# Mutating a nanobody against a DUF4142 protein

How can a binder hold on to a helical surface where acidic side chains surround a few greasy patches? Carboxylates give up their water reluctantly and need polar partners, while nonpolar groups need a close fit. This was the problem posed by a DUF4142 domain-containing protein from Bacteroidales. Every structure and outcome described here was computed, not measured.

Target sequence: MKKLLLSLLTVSLILTSCGGTSPVKFNDTIVEANETISHVSDSYTETLSAAIASGSYESIAAATDSALVKIDAELDIVKALEAPKGAEEFKNAALKTYQDLRAIVEAGRKFTTLTEESSDEEFDKISDEYDAKMDAYNASFEQLVNTQKAYAKGAGYELK

Starting nanobody: QVQLVESGGGLVQAGGSLRLSCAASRRTSIFQTMAWFRQAPGKEREFVAKIFSDGGTTTYGDSVKGRFTISRDKGKNTVYLQMDSLKPEDTAVYYCAATLAWLDSVAEEKFYYWGQGTQVTVSS

Predicted complex (target, then binder):
Amino acid sequence: MKKLLLSLLTVSLILTSCGGTSPVKFNDTIVEANETISHVSDSYTETLSAAIASGSYESIAAATDSALVKIDAELDIVKALEAPKGAEEFKNAALKTYQDLRAIVEAGRKFTTLTEESSDEEFDKISDEYDAKMDAYNASFEQLVNTQKAYAKGAGYELK
Amino acid sequence: QVQLVESGGGLVQAGGSLRLSCAASRRTSIFQTMAWFRQAPGKEREFVAKIFSDGGTTTYGDSVKGRFTISRDKGKNTVYLQMDSLKPEDTAVYYCAATLAWLDSVAEEKFYYWGQGTQVTVSS
Repeated sequence: MKKLLLSLLTVSLILTSCGGTSPVKFNDTIVEANETISHVSDSYTETLSAAIASGSYESIAAATDSALVKIDAELDIVKALEAPKGAEEFKNAALKTYQDLRAIVEAGRKFTTLTEESSDEEFDKISDEYDAKMDAYNASFEQLVNTQKAYAKGAGYELK
Repeated sequence: QVQLVESGGGLVQAGGSLRLSCAASRRTSIFQTMAWFRQAPGKEREFVAKIFSDGGTTTYGDSVKGRFTISRDKGKNTVYLQMDSLKPEDTAVYYCAATLAWLDSVAEEKFYYWGQGTQVTVSS
């Protein structure tokens, strides 16, 4: 699911960094990762929508592999960040959100197991799993937004 | 295939109200974006309203703002259009549309699931 994550505004409070990423640069790195994740989510779900509507599932396997590579790249970027003071929950929420998108994409791969001989019940089972992963992602993204706001407030920044 | 089915169309006097419904034929929860479009005779299909799966994020066409309200039944891919203060210009076939994506666009080609339409006629 696509939701906007905001950039921090410059504030008058200047902190000397000791061994960590500046608070603004940390936030903006996660915002950039989230933009990539949002584009991956949109592209994958558009491919999946078109495949299910046409009853033609062969494009899903390649789209799944491509999405997983991009999601794993963003997970690696965020894992490598050292969270500044007060940003641990924000970092962890980003990781959780991107892991939940990964789970959506893995659930979407299961549509490739369907054939013209597959029952409606088999389709519904895969769809239910996909929807459950989507619900988890939506909840994780809501928490990501909340932790971004809490971090910005605690550090004296404004979001734009 | 998943099909969308509209209901609630009909004939109503100007100033009146109608409530349209749209439900999926099999699965009720996979659509992240659901929308209404309409097509008047001799005109292109136009966007009316859309709603995301959160049930609260909505967008309206300029010609219907303040008069129409889109809503959806949480967990059941069912969408509603409450149409109040109806005008003869609202006379059209109303189509339900959906996609699995959280879609910022209102472009009709981005919606992959469509209903057959329901006629709304507003008499003067």

Numbering is sequential along each chain, rather than following an antibody scheme. The nanobody's CDR1 loop lay along the target's D120 to M134, while CDR3 covered the target's T45 to A53 and reached its N-terminus. Each candidate was built on, and compared with, the best design so far, called the template. Mutations always refer to the nanobody.

## 1. S29D + Q32I

In CDR1, S29 grazed the target's D131, and Q32 rested on its M134. The candidate ranked far worse and had no reliable pose. Placing a carboxylate beside another may have caused repulsion, though losing the glutamine could also have mattered.

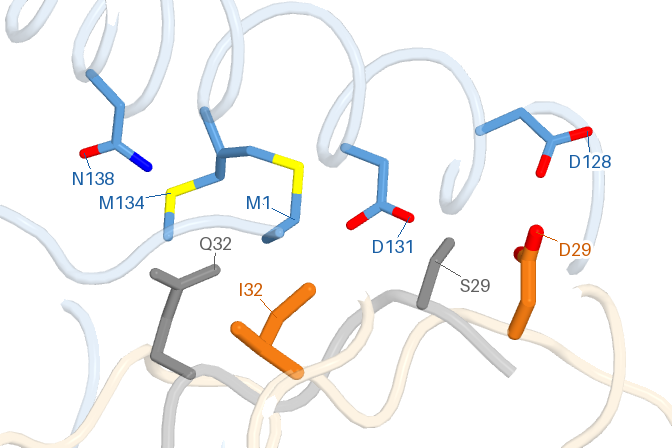
Q32I and S29D near the target's D131 and M134, with old side chains in gray, new ones in orange and target residues in blue. Throughout, dashed lines are the polar contacts of just the one model drawn; a bond that most other predictions lack is treated as absent in the text.

## 2. R26F + L100I

R26 in CDR1 formed a salt bridge with the target's D120. L100 in CDR3 lay against the target's L48 and S49, its backbone hydrogen-bonding to the serine. The modelled interface deteriorated sharply, leaving the pose uncertain. Phenylalanine cannot replace a charge pair, and isoleucine's branch near the backbone may have fitted poorly.

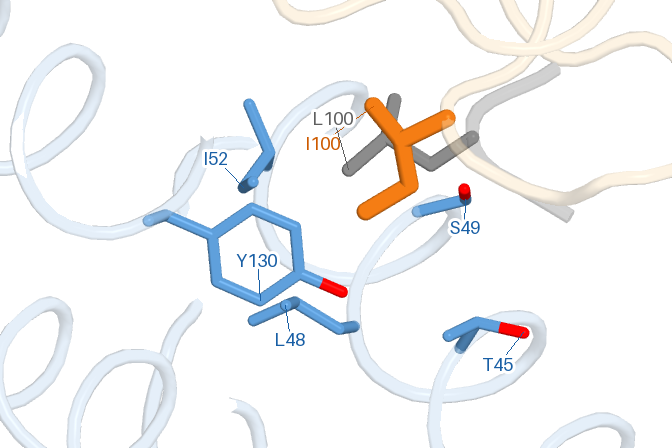
L100I near the target's L48, S49 and I52.

## 3. S53G + D104G

S53 in CDR2 brushed the target's N138, while D104 in CDR3 had no lasting partner. This candidate ranked worse, without a dependable pose. Such sparse contacts explained little, although glycines can loosen loops.

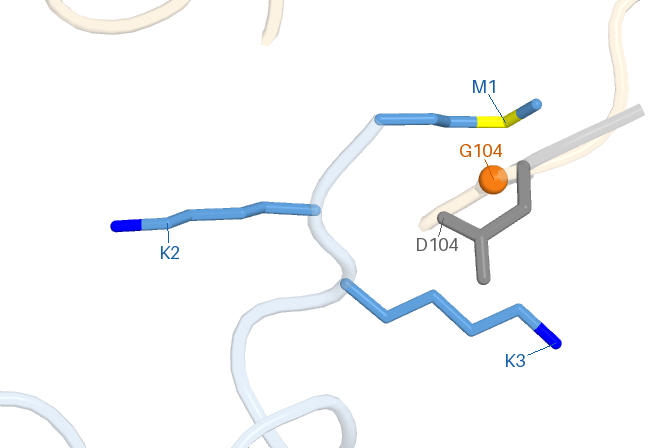
D104G near the target's M1, K2 and K3.

## 4. S29N + D104G

S29, at the edge of the target's D131, was changed alongside the unpartnered D104. The ranking was essentially unchanged, and the template stayed. N29 skimmed D131 as serine had, and G104 made no steady contact. This tolerance of D104G suggested that S53G was the likelier liability in candidate 3.

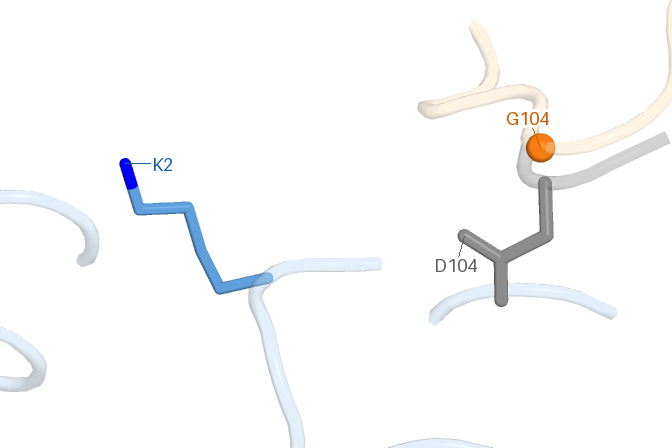
D104G near the target's K2.

## 5. R26I + R27V

Of these CDR1 arginines, R26 paired with the target's D120 and R27 had no consistent contact. Replacing both was expected to hurt badly, and no trustworthy pose emerged. Removing two positive charges probably weakened the attraction to this aspartate-rich helix.

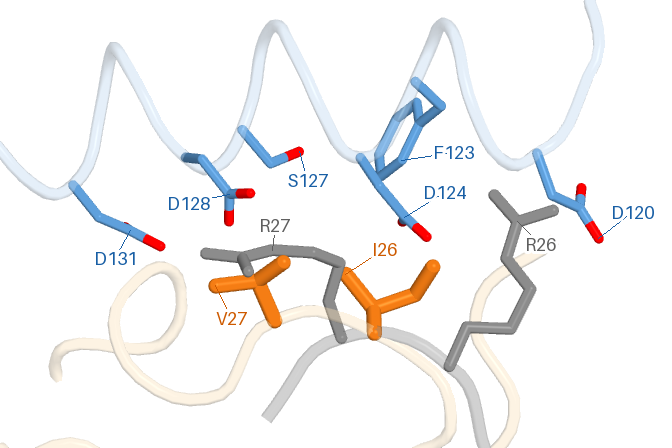
R26I and R27V facing the target's D120, D124 and D128.

## 6. S29I + Y112N

S29 lightly touched the target's D131. Y112 in CDR3 covered the target's E46, S49 and A50, hydrogen-bonding to the glutamate. The pair ranked far worse, and the nanobody could not be placed with confidence. Asparagine may have offered too little surface in place of the ring, or isoleucine may have crowded CDR1.

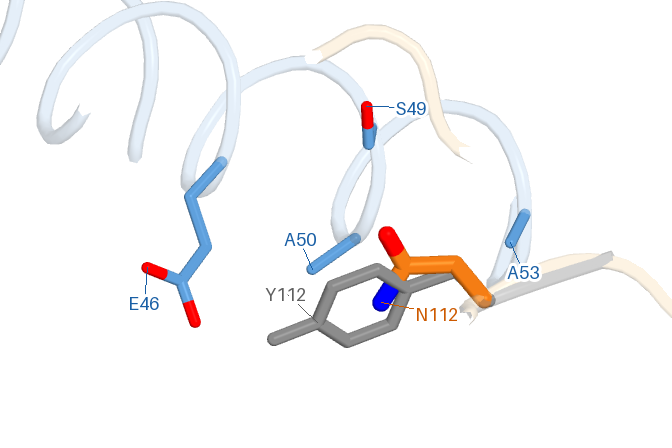
Y112N, overlaid on the template's pose, near the target's E46, S49 and A50.

## 7. S29K + T99H

S29 sat just within reach of the target's D131, and T99 in CDR3 hydrogen-bonded to its S49. Here the modelled interface deteriorated severely, with no settled pose. Lysine might seem suited to a neighboring aspartate, but its length, or histidine's different bonding geometry, could have outweighed that attraction.

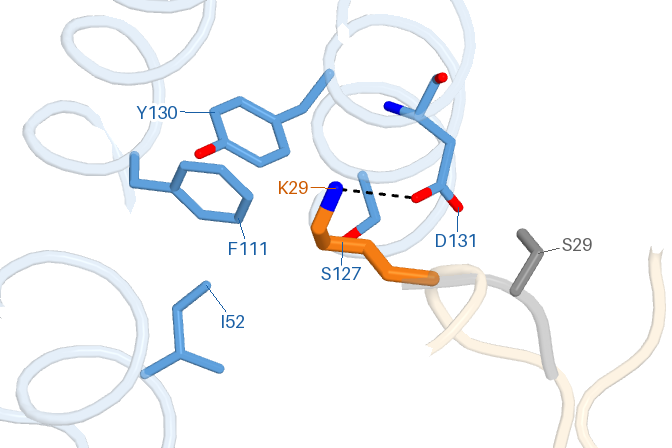
S29K near the target's S127, Y130 and D131.

## 8. R26K + L100I

R26 supplied the salt bridge to the target's D120, and L100 nestled against its L48 and S49. Though chemically conservative, the mutations were expected to hurt greatly and gave no reliable pose. Lysine kept the charge, so suspicion fell on L100I, shared with candidate 2, but neither mutation was tested alone.

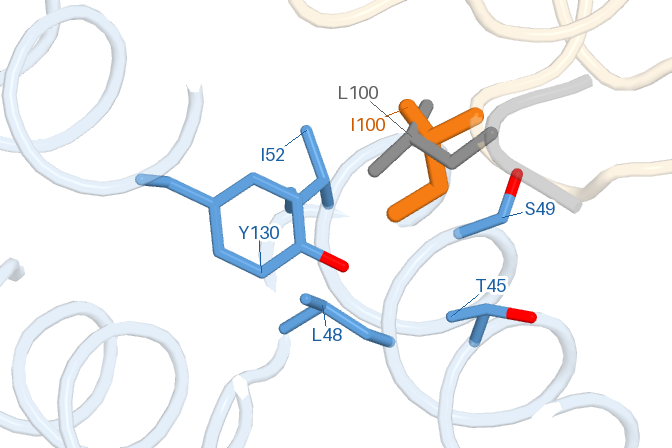
L100I beside the target's T45, L48 and I52.

## 9. S29Y + L100Q

S29 made only glancing contact with the target's D131, whereas L100 lay on its L48 and S49. The result ranked far worse, its pose unresolved. A polar amide probably suited the leucine's greasy neighbor poorly, and tyrosine may have been too bulky at 29.

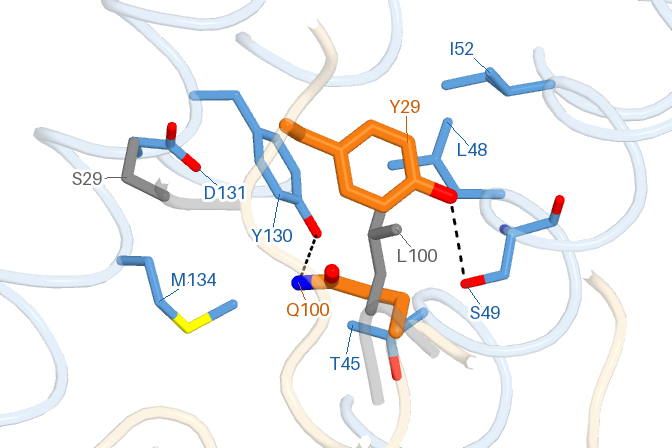
L100Q and S29Y near the target's L48, I52, Y130 and D131.

## 10. Q32K + W102F

Q32 leaned on the target's M134, and W102 in CDR3 on its M1 and K2. The modelled interface deteriorated, and the pose became doubtful. A charge beside methionine or a smaller ring at the N-terminus could have been responsible.

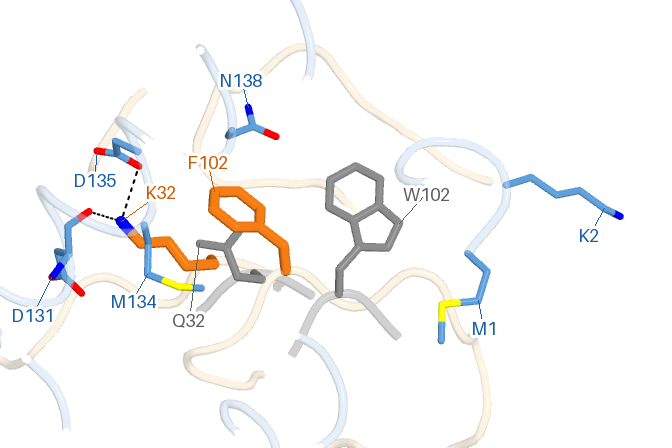
W102F and Q32K near the target's M1, K2 and M134.

## 11. S29A + T99Y

S29 scarcely met the target's D131, while T99 hydrogen-bonded to its S49. This candidate ranked better and became the template.

A29 now packed against the target's Y130. Y99 spread over the target's T45, E46 and S49, hydrogen-bonding to the E46 backbone. The target's F123 traded contact with nanobody V2 for contact with R26 and T28, and nanobody K110 lost its salt bridge to the target's E46. Added packing plausibly outweighed these losses, though either mutation could have supplied the gain.

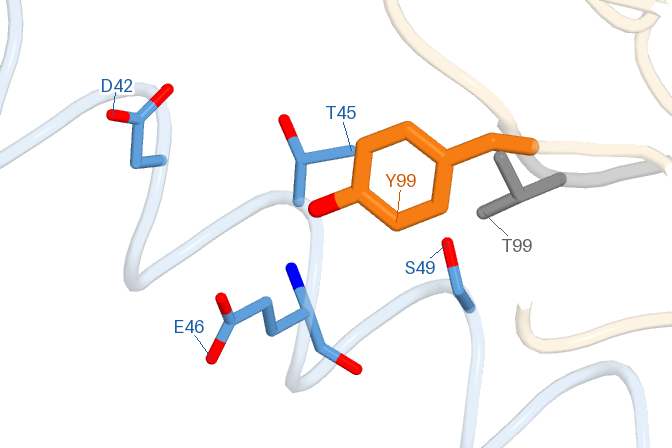
T99Y near the target's T45, E46 and S49.

## 12. R26K + W102Y

In this template, R26 bridged the target's D120 and D124 and lay against its F123. W102 touched the target's M1 and K2. The changes were expected to hurt and were not kept.

K26 retained only the D120 salt bridge. Y102 shifted onto the target's K2, K3 and N138, hydrogen-bonding to the last. Nanobody A29 and Y113 lost their packing on the target's Y130 and S49, respectively. Arginine's broad guanidinium group may have spanned the two aspartates better than lysine's single amine.

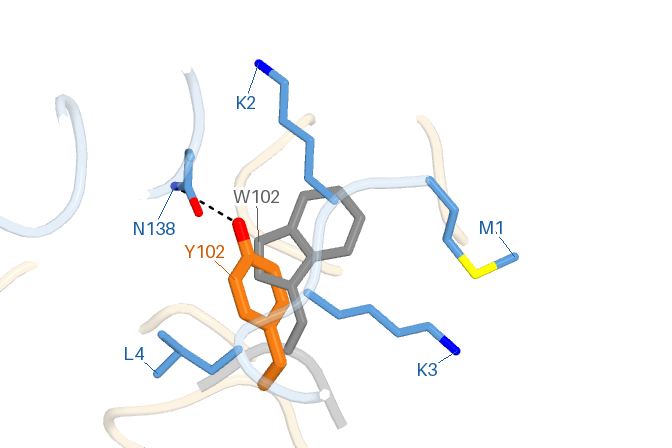
W102Y near the target's K2, K3 and N138.

## 13. I30L + Y99T

I30 in CDR1 packed on the target's D131 and hydrogen-bonded to it through the backbone. Y99 covered the target's T45, E46 and S49. The modelled interface improved, making this the new template.

L30 kept the backbone bond but shed the packing. The restored T99 again hydrogen-bonded to the target's S49, and nanobody K110 regained its salt bridge to E46. Recovering these polar contacts may have helped, as may moving a greasy group off a carboxylate. Tyrosine at 99 was evidently dispensable.

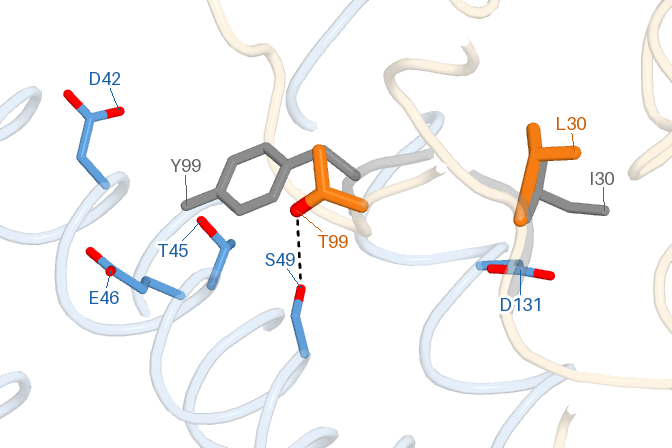
Y99T and I30L near the target's E46, S49 and D131.

## 14. R26L + A101D

R26 engaged the target's D120, F123 and D124, while A101 in CDR3 sat against its T45. The candidate ranked far worse and lacked a credible pose. Leucine could form no salt bridges, and the new aspartate may have been repelled by the acidic residues around T45.

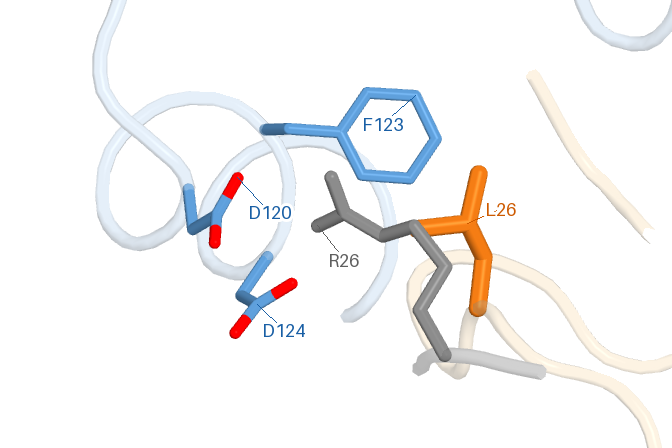
R26L, overlaid on the template's pose, near the target's D120, F123 and D124.

## 15. L100T + W102V

L100 rested on the target's L48 and S49, and W102 on its M1. With both replaced, the modelled interface deteriorated drastically and no pose was convincing. The smaller, β-branched side chains probably covered too little surface or altered the shape of CDR3.

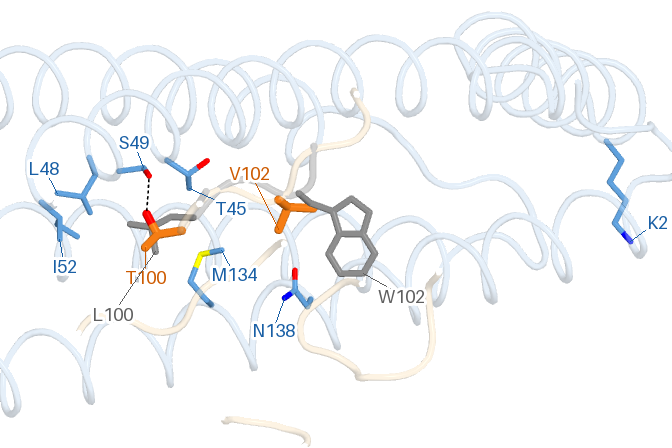
L100T and W102V near the target's K2, L48, S49 and I52.

## 16. A29T + Y112H

A29 packed on the target's Y130. Y112 lay across the target's E46, S49 and A50, hydrogen-bonding to E46. These mutations were expected to help, and both were kept.

T29 preserved the Y130 contact and added side-chain and backbone hydrogen bonds to the target's S127. H112 covered the same patch as tyrosine but hydrogen-bonded to S49. Nanobody R27 gained a salt bridge to the target's D124, while R26 and T28 left the target's F123 and Y113 lost a bond to the S49 backbone. Both new side chains combined packing with hydrogen bonding, a plausible reason for the gain, though their shares could not be separated.

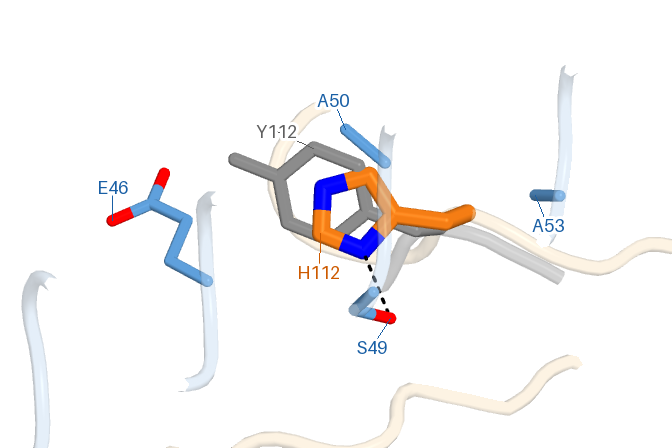
Y112H near the target's E46, S49 and A50.

## What the predictions favor

Candidate 16 was the best overall. Carrying S29T, I30L and Y112H relative to the start, it ranked far better than that design and had a confidently predicted interface.

Final nanobody: QVQLVESGGGLVQAGGSLRLSCAASRRTTLFQTMAWFRQAPGKEREFVAKIFSDGGTTTYGDSVKGRFTISRDKGKNTVYLQMDSLKPEDTAVYYCAATLAWLDSVAEEKFHYWGQGTQVTVSS

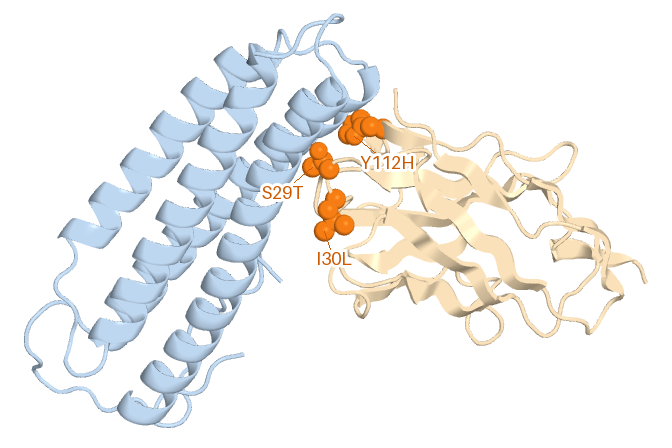
The final complex, with the target pale blue, the nanobody pale orange and side chains differing from the start as orange spheres.

In CDR1, the predictions favor arginines at 26 and 27 facing the target's D120, D124 and D128. Position 29 appears to suit a small side chain, particularly threonine, reaching the target's S127 and Y130. Nanobody L30 offers its backbone to the target's D131, and Q32 covers its M134.

In CDR3, they favor a small hydrogen-bonding residue at 99 and a polar ring at 112, both meeting the target's S49. Leucine at 100 fits against the target's L48 and I52, alanine at 101 against T45, and tyrosine at 113 against I52 and A53. Nanobody K110 pairs with the target's E46, while W102 and D104 meet its K2 and K3.

Because mutations came in pairs, the cautions are inferences: avoid replacing the nanobody's R26, L100 or W102, putting large side chains at 29, or adding negative charge beside the target's acidic residues.